# Nanobody variants against an Lrp/AsnC family regulator

The target was an Lrp/AsnC family transcriptional regulator from a Euryarchaeota archaeon.

Target sequence: MEKVYVLIKVEPGTLEGVLKGIERIKGVAEVSAVTGPYDLIAKVEGDYITDALGVVVRDLRAVKGIANTETLVAVKI

Starting nanobody (both chains numbered sequentially): EVQLVESGGGLVQAGGSLRLSCVASGITLERNIDAWYRQPPGNERDWVATIFRGLTYYADSVKGRFTVSRDNAKNTLYLQMNSLEPEDTATYYCWDYDYDIWGQGTLVTVSS

Folding the sequences together gives this model.
Amino acid sequence: MEKVYVLIKVEPGTLEGVLKGIERIKGVAEVSAVTGPYDLIAKVEGDYITDALGVVVRDLRAVKGIANTETLVAVKI
Amino acid sequence: EVQLVESGGGLVQAGGSLRLSCVASGITLERNIDAWYRQPPGNERDWVATIFRGLTYYADSVKGRFTVSRDNAKNTLYLQMNSLEPEDTATYYCWDYDYDIWGQGTLVTVSS
């Protein structure tokens, strides 16, 4: 199971709607509202890295109300 | 203009090797997530390998035989393919995740 974390900034007034839209996406294991320069963090999983990235490109980025995203690939040390 | 251009495909005997190149223009690949995919004749496009800042990931079918790499000075993504098998016959595409763009593809034919 491969995973990526997505930091998400939302348009004003859209936080709850974006959060609910993201948590319904197949492959999104969790989404939380966070402090700092971004509004949400999502954990996206797939069998291969390409599956997780595909969910982001096709499904997550399509959610209305998202202003910006930043994808973080987990590094194993 | 943002563009990815693959090259290096051709006809090769089973057991042989090829190196594919993907030259990017209009974007800088250094910090991006980049990948190789392949589309066998009459089939869907399959994932092959992904590279992100020196980290590499491979499909099980190519692990140990293929190596993805990137030359940041040349803004070029590479796929070194060793121990080629007829099942590796496909059109190979490079993909940039950050911009969601694809190259035109380069054909690799592996004969037995």
């Amino acid at each position: 199971m491969e995973k990526v974390y997505v930091l998400i900034k939302v348009e004003p007034g859209t936080l709850e709607g974006v959060l609910k839209g993201i948590e319904r996406i197949k492959g999104v294991a969790e989404v939380s509202a966070v402090t700092g320069p971004y509004d949400l963090i999502a954990k996206v999983e797939g069998d291969y890295i390409t599956d997780a990235l595909g969910v982001v490109v096709r499904d997550l980025r399509a959610v209305k109300g998202i202003a910006n995203t930043e994808t973080l690939v987990a590094v194993k040390i | 203009e943002v563009q990815l251009v693959e090259s290096g495909g051709g006809l090769v005997q089973a057991g042989g090797s090829l190196r594919l190149s993907c030259v990017a223009s209009g974007i800088t690949l250094e910090r991006n997530i980049d990948a190789w995919y392949r589309q066998p004749p009459g089939n869907e496009r399959d994932w092959v390998a992904t590279i992100f800042r020196g980290l590499t990931y491979y499909a099980d079918s190519v692990k140990g035989r293929f190596t993805v790499s990137r030359d940041n000075a040349k803004n070029t993504l590479y796929l070194q393919m060793n121990s080629l098998e007829p099942e590796d016959t496909a059109t190979y595409y490079c993909w940039d995740y950050d911009y969601d763009i694809w190259g035109q593809g380069t054909l690799v034919t592996v004969s037995s």

All structures and changes in binding described here were predicted, and none was measured.

## 1. Y97S

The first swap put serine in place of the binder's CDR3 Tyr97, whose contacts were unknown because the starting design could not be reliably placed on the target. Predicted affinity decreased. The variant's placement was also uncertain, so contacts could not explain the loss.

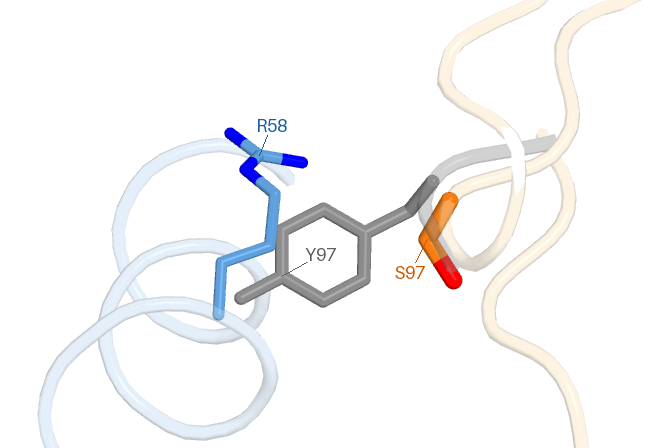
Y97S near target Arg58, with the old binder laid onto the new pose (old side chain gray, new one orange, target residues blue). These views use one predicted model apiece and draw its polar contacts as dashes; the description keeps to bonds found in a majority of the models.

## 2. L55Y, Y57H

This variant changed Leu55 and Tyr57 in CDR2, neither of which had assignable partners. The pair was predicted to impair binding. No dependable binding mode emerged, and the effects of the two swaps could not be separated.

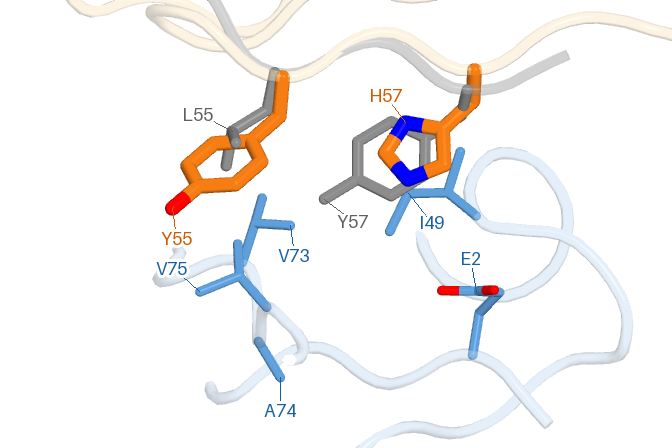
L55Y and Y57H with target Glu2, Ile49, Val73, Ala74 and Val75.

## 3. I33L, T50N, Y97D

Each binder CDR took a swap, at Ile33, Thr50 and Tyr97, all without known contacts. Together they were expected to hurt. The pose stayed unresolved and offered no structural reason.

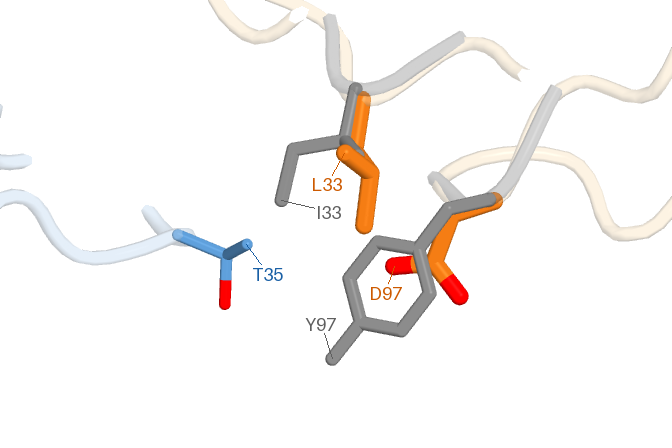
I33L and Y97D near target Thr35, with the old binder laid onto the new pose.

## 4. T50L, Y97R

In the still unplaced starting design, CDR2 Thr50 became a hydrophobic leucine and CDR3 Tyr97 a charged arginine. These swaps were predicted to destabilize the complex. The new contacts were too uncertain to interpret, though every variant lacking Tyr97 had now lost ground.

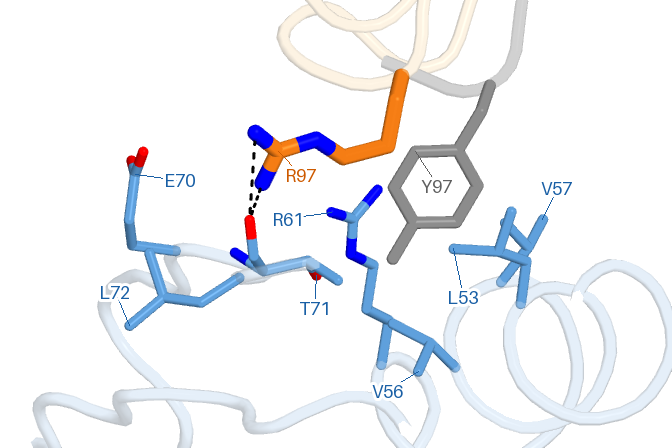
Y97R with target Leu53, Val56, Val57, Arg61 and Thr71.

## 5. I33T, F52L, Y57W

Ile33 in CDR1 and Phe52 in CDR2 were made smaller, and CDR2 Tyr57 larger; their original partners were undefined. Predicted affinity fell. No trustworthy pose showed why, and the starting sequence remained the best design so far.

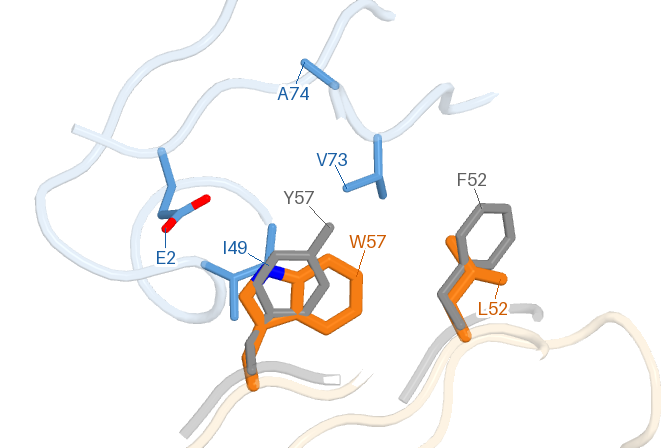
F52L and Y57W with target Glu2, Ile49, Val73 and Ala74.

## 6. G54S

Serine replaced CDR2 Gly54, another residue with no established contacts. The modelled interface improved, and G54S was carried forward.

The binder now had a well-defined pose, although Ser54 itself made no lasting contact with the target. Serine allows fewer backbone conformations than glycine, so it may have helped indirectly by steadying the loop.

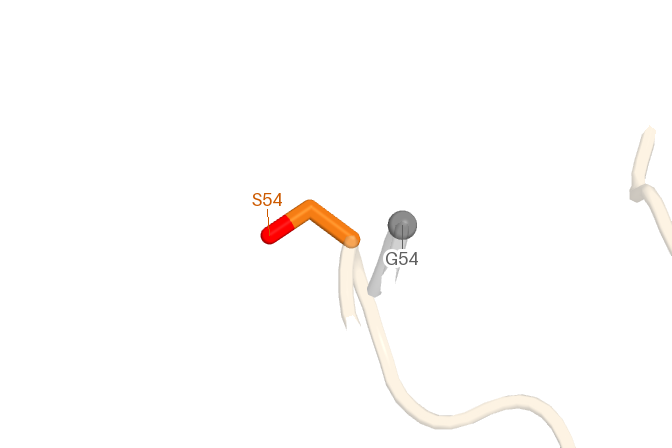
G54S, with no target residue close enough to be drawn.

## 7. F52V, L55Y, D98K

This variant changed Phe52 and Leu55 in CDR2 and Asp98 in CDR3. Phe52 had rested on target Val73, Leu55 had grazed target Val73 and Val75, and Asp98 had just reached target Arg61. Predicted affinity increased greatly, and all three swaps were kept.

Val52 stayed against Val73, Tyr55 settled onto Val75, and Lys98 formed a backbone hydrogen bond with Arg61. The ring at 55 plausibly covered the valine better than leucine had. Lysine and arginine are both positive, so the new bond did not reflect charge pairing. No swap could be credited alone, and L55Y had also been part of the unfavorable variant 2.

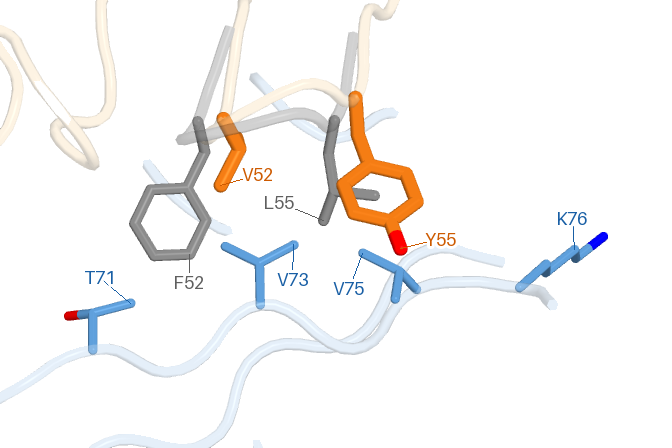
F52V and L55Y with target Thr71, Val73, Val75 and Lys76.

## 8. R31N, D34M

Two charged CDR1 residues, Arg31 and Asp34, became neutral; neither had touched the target consistently. The pair was predicted to stabilize the complex and joined the best design so far.

Asn31 and Met34 made no persistent contact either, so the interface did not explain the gain. An effect on the loop's own shape was one possibility.

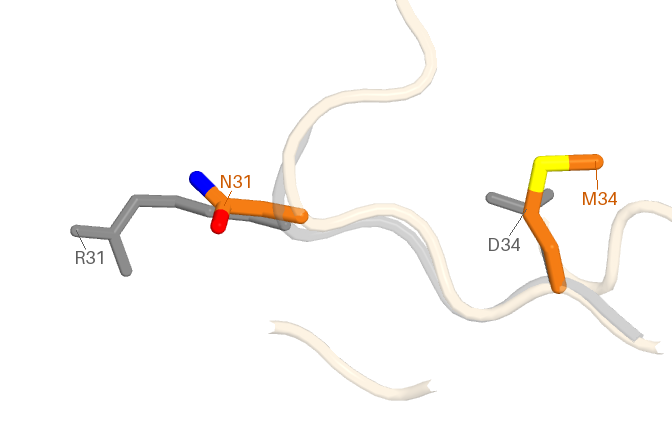
R31N and D34M, with no target residue near enough to be shown.

## 9. Y57W, Y99N

Tryptophan replaced CDR2 Tyr57, which had lain against target Glu2 and Ile49, and asparagine replaced CDR3 Tyr99, which had no regular partner. The variant was predicted to improve binding, and both swaps were retained.

Trp57 hydrogen-bonded to Glu2 and spread across target Ile49, Val73 and Val75, while Asn99 stayed unengaged. Elsewhere, binder Ile33 gained packing against target Thr71 and Val73, binder Trp95 met target Leu53, and binder Val52 left Val73.

An indole offers a broad nonpolar face and an NH donor, which seemed well suited to a hydrophobic patch beside a glutamate. Still, Y57W was not isolated, and it had appeared in the unfavorable variant 5, on another background.

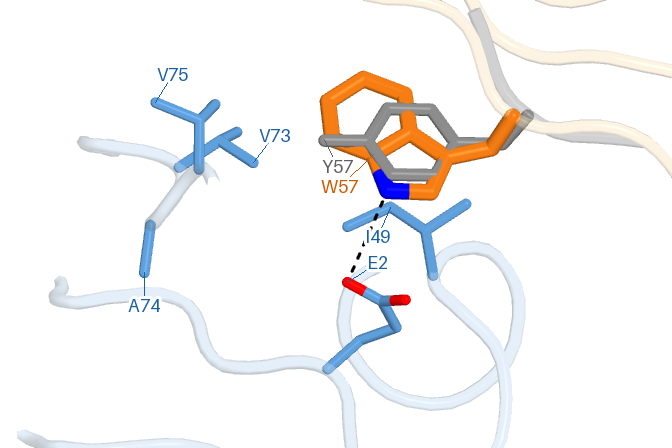
Y57W with target Glu2, Ile49, Val73, Ala74 and Val75.

## 10. T50Q, Y97M

Binder Thr50, which had touched target Ile49, became glutamine, and binder Tyr97 became methionine. The tyrosine had nestled among target Leu53, Val56, Val57, Arg61 and Thr71, with a hydrogen bond to Thr71 and a backbone one to Arg61. The modelled interface deteriorated sharply.

The binder could no longer be placed reliably. A flexible methionine may have been a poor substitute for the ring, though the longer side chain at 50 could also have contributed.

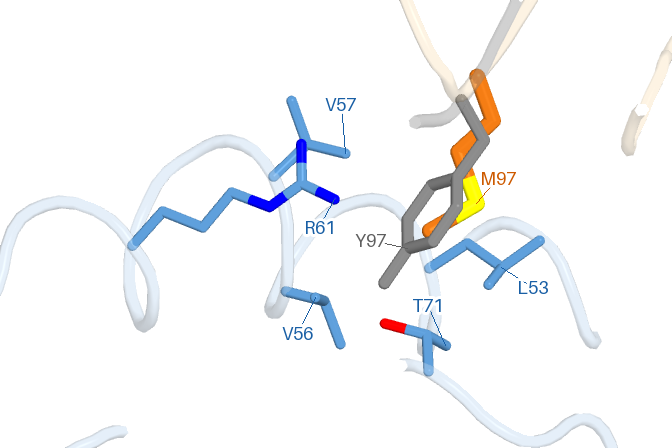
Y97M with target Leu53, Val56, Val57, Arg61 and Thr71.

## 11. I33E, Y55R

Charges were introduced at binder Ile33, which had packed against target Leu53, Thr71 and Val73, and at binder Tyr55, which had covered target Val75. This combination was expected to hurt badly.

Arg55 still lay on Val75, but Glu33 only brushed Thr71. Binder Asp60 lost its hydrogen bond to target Tyr48, while binder Val52 returned to Val73. A carboxylate facing a largely nonpolar patch was the likelier problem, although the arginine could not be cleared.

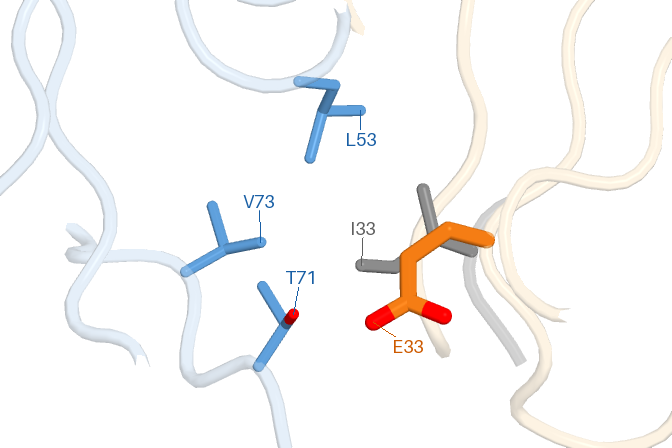
I33E with target Leu53, Thr71 and Val73.

## 12. W95T, D100G

Two CDR3 side chains were cut back: Trp95, which had leaned on target Leu53 and Val57, and Asp100, which had also met Val57. Predicted affinity dropped steeply.

No reliable pose remained. Removing so much cover from the target's hydrophobic helix face was a reasonable explanation, but each swap's share was unknown.

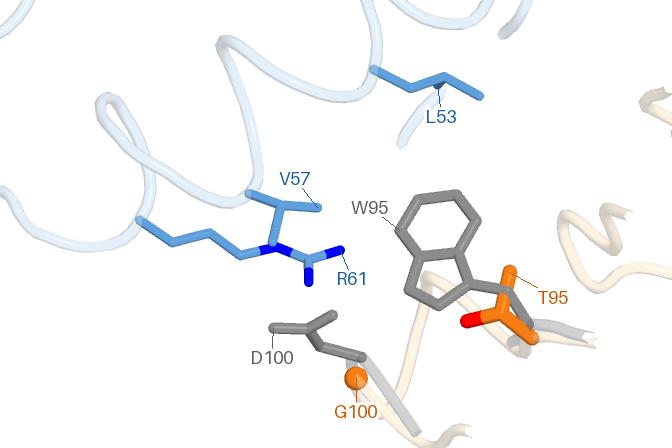
W95T and D100G with target Leu53, Val57 and Arg61, the variant laid onto the earlier design's pose.

## 13. T50V, Y97V

Valine replaced both binder Thr50, beside target Ile49, and binder Tyr97, which had spanned the target's helix and Thr71. The swaps were predicted to impair binding.

Val50 still touched Ile49. Val97 kept target Leu53 and the backbone bond to target Arg61 but lost the tyrosine's other contacts, probably because it was too short. Binder Tyr37 went from hydrogen bonding with target Thr50 to merely packing against it, and binder Asp60 and Trp95 let go of target Tyr48 and Leu53, respectively. The losses pointed toward position 97 without isolating it.

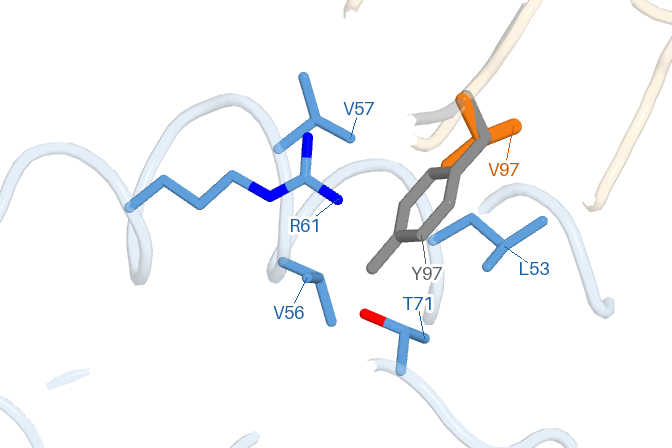
Y97V with target Leu53, Val56, Val57, Arg61 and Thr71.

## 14. Y97F

This swap removed only the hydroxyl of binder Tyr97, a residue that had lain along the target helix and hydrogen-bonded to target Thr71. Predicted affinity was essentially unchanged, and tyrosine stayed in the best design so far.

Phe97 preserved all the packing and the backbone bond to target Arg61, losing just the bond to Thr71. The ring therefore appeared to supply most of this position's value.

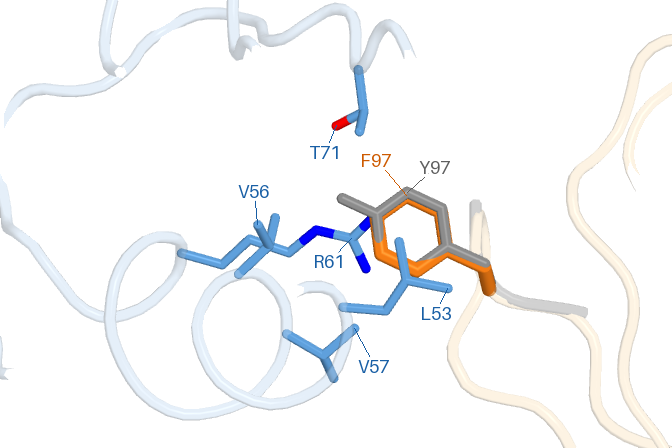
Y97F with target Leu53, Val56, Val57, Arg61 and Thr71.

## 15. I33Y

Binder Ile33, seated against target Leu53, Thr71 and Val73, was enlarged to tyrosine. The swap was predicted to destabilize the complex severely.

Tyr33 still packed against Thr71 and Val73 and even hydrogen-bonded to their backbone, but both it and binder Trp95 were now out of contact with Leu53. The bulky ring probably disturbed the fit around that leucine, at a cost the new bonds could not repay.

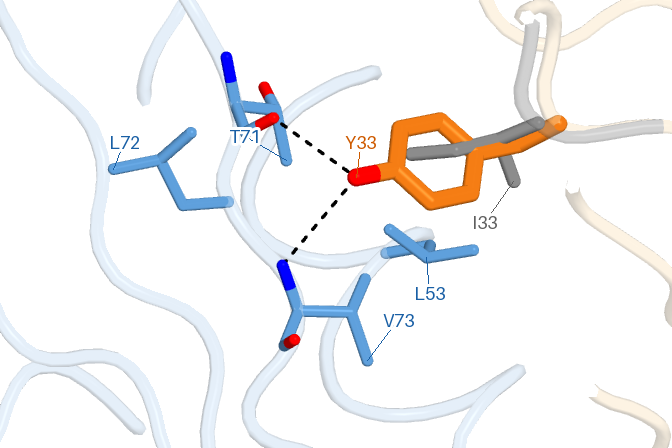
I33Y with target Leu53, Thr71, Leu72 and Val73.

## 16. Y55F

Phenylalanine replaced CDR2 Tyr55, whose partner had been target Val75. The modelled interface held about level, and the swap was not adopted. Phe55 rested on the same valine, suggesting that the hydroxyl added little.

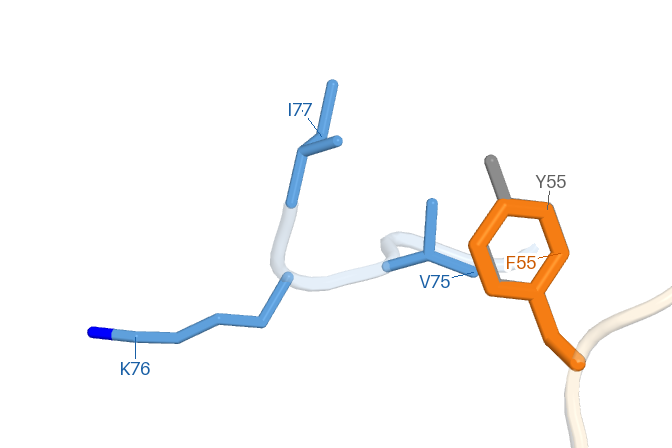
Y55F with target Val75, Lys76 and Ile77.

## 17. Y97R

Arginine, this time as a lone swap, replaced binder Tyr97 in its place among target Leu53, Val56, Val57, Arg61 and Thr71. A large decrease in predicted affinity followed.

The pose became uncertain. The swap removed the aromatic ring and would have brought a positive charge near nonpolar side chains and Arg61, either of which could have been responsible.

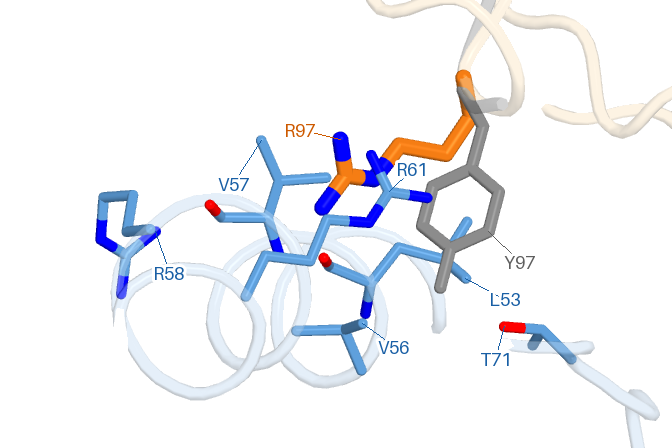
Y97R with target Leu53, Val56, Val57, Arg58, Arg61 and Thr71, the variant laid onto the earlier design's pose.

## The best design and what the predictions favored

Variant 9 was the best overall. It carried R31N, D34M, F52V, G54S, L55Y, Y57W, D98K and Y99N, had a confidently modelled interface, and was predicted to bind far better than the start.

Final sequence: EVQLVESGGGLVQAGGSLRLSCVASGITLENNIMAWYRQPPGNERDWVATIVRSYTWYADSVKGRFTVSRDNAKNTLYLQMNSLEPEDTATYYCWDYKNDIWGQGTLVTVSS

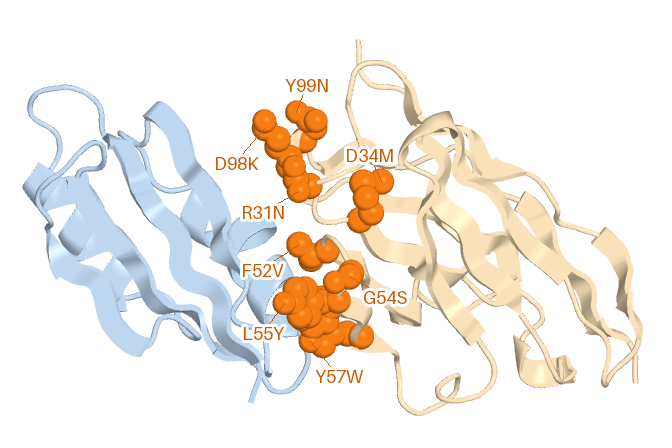
The whole final complex, with the target pale blue, the binder pale orange and the side chains that differ from the start as orange spheres.

On the target's helix face, around Leu53, Val56 and Val57, the predictions favored aromatic cover from CDR3. Tyrosine and phenylalanine served about equally at binder position 97, whereas every variant with a non-aromatic residue there fared worse. Binder Trp95 and Asp100, tested only together, extended that cover, and Tyr97 and Lys98 made backbone bonds to target Arg61. At binder position 33, a medium-sized hydrophobic isoleucine linked target Leu53 to Thr71 and Val73.

Around target Ile49, Val73 and Val75, the favored CDR2 had tryptophan at 57, also bonding to target Glu2, and either tyrosine or phenylalanine at 55, though both positions gained these residues alongside other swaps. Serine was preferred to glycine at 54 despite making no steady contact, and no variant that replaced binder Thr50 came out ahead. Framework Tyr37, Trp47 and Asp60 held target Tyr48 through Thr50 but were never varied.

The predictions argued against small or charged residues at binder position 97, against a bulky ring or probably a negative charge at 33, and against trimming 95 and 100 together. Preserving close nonpolar packing generally appeared to matter more than adding hydrogen bonds.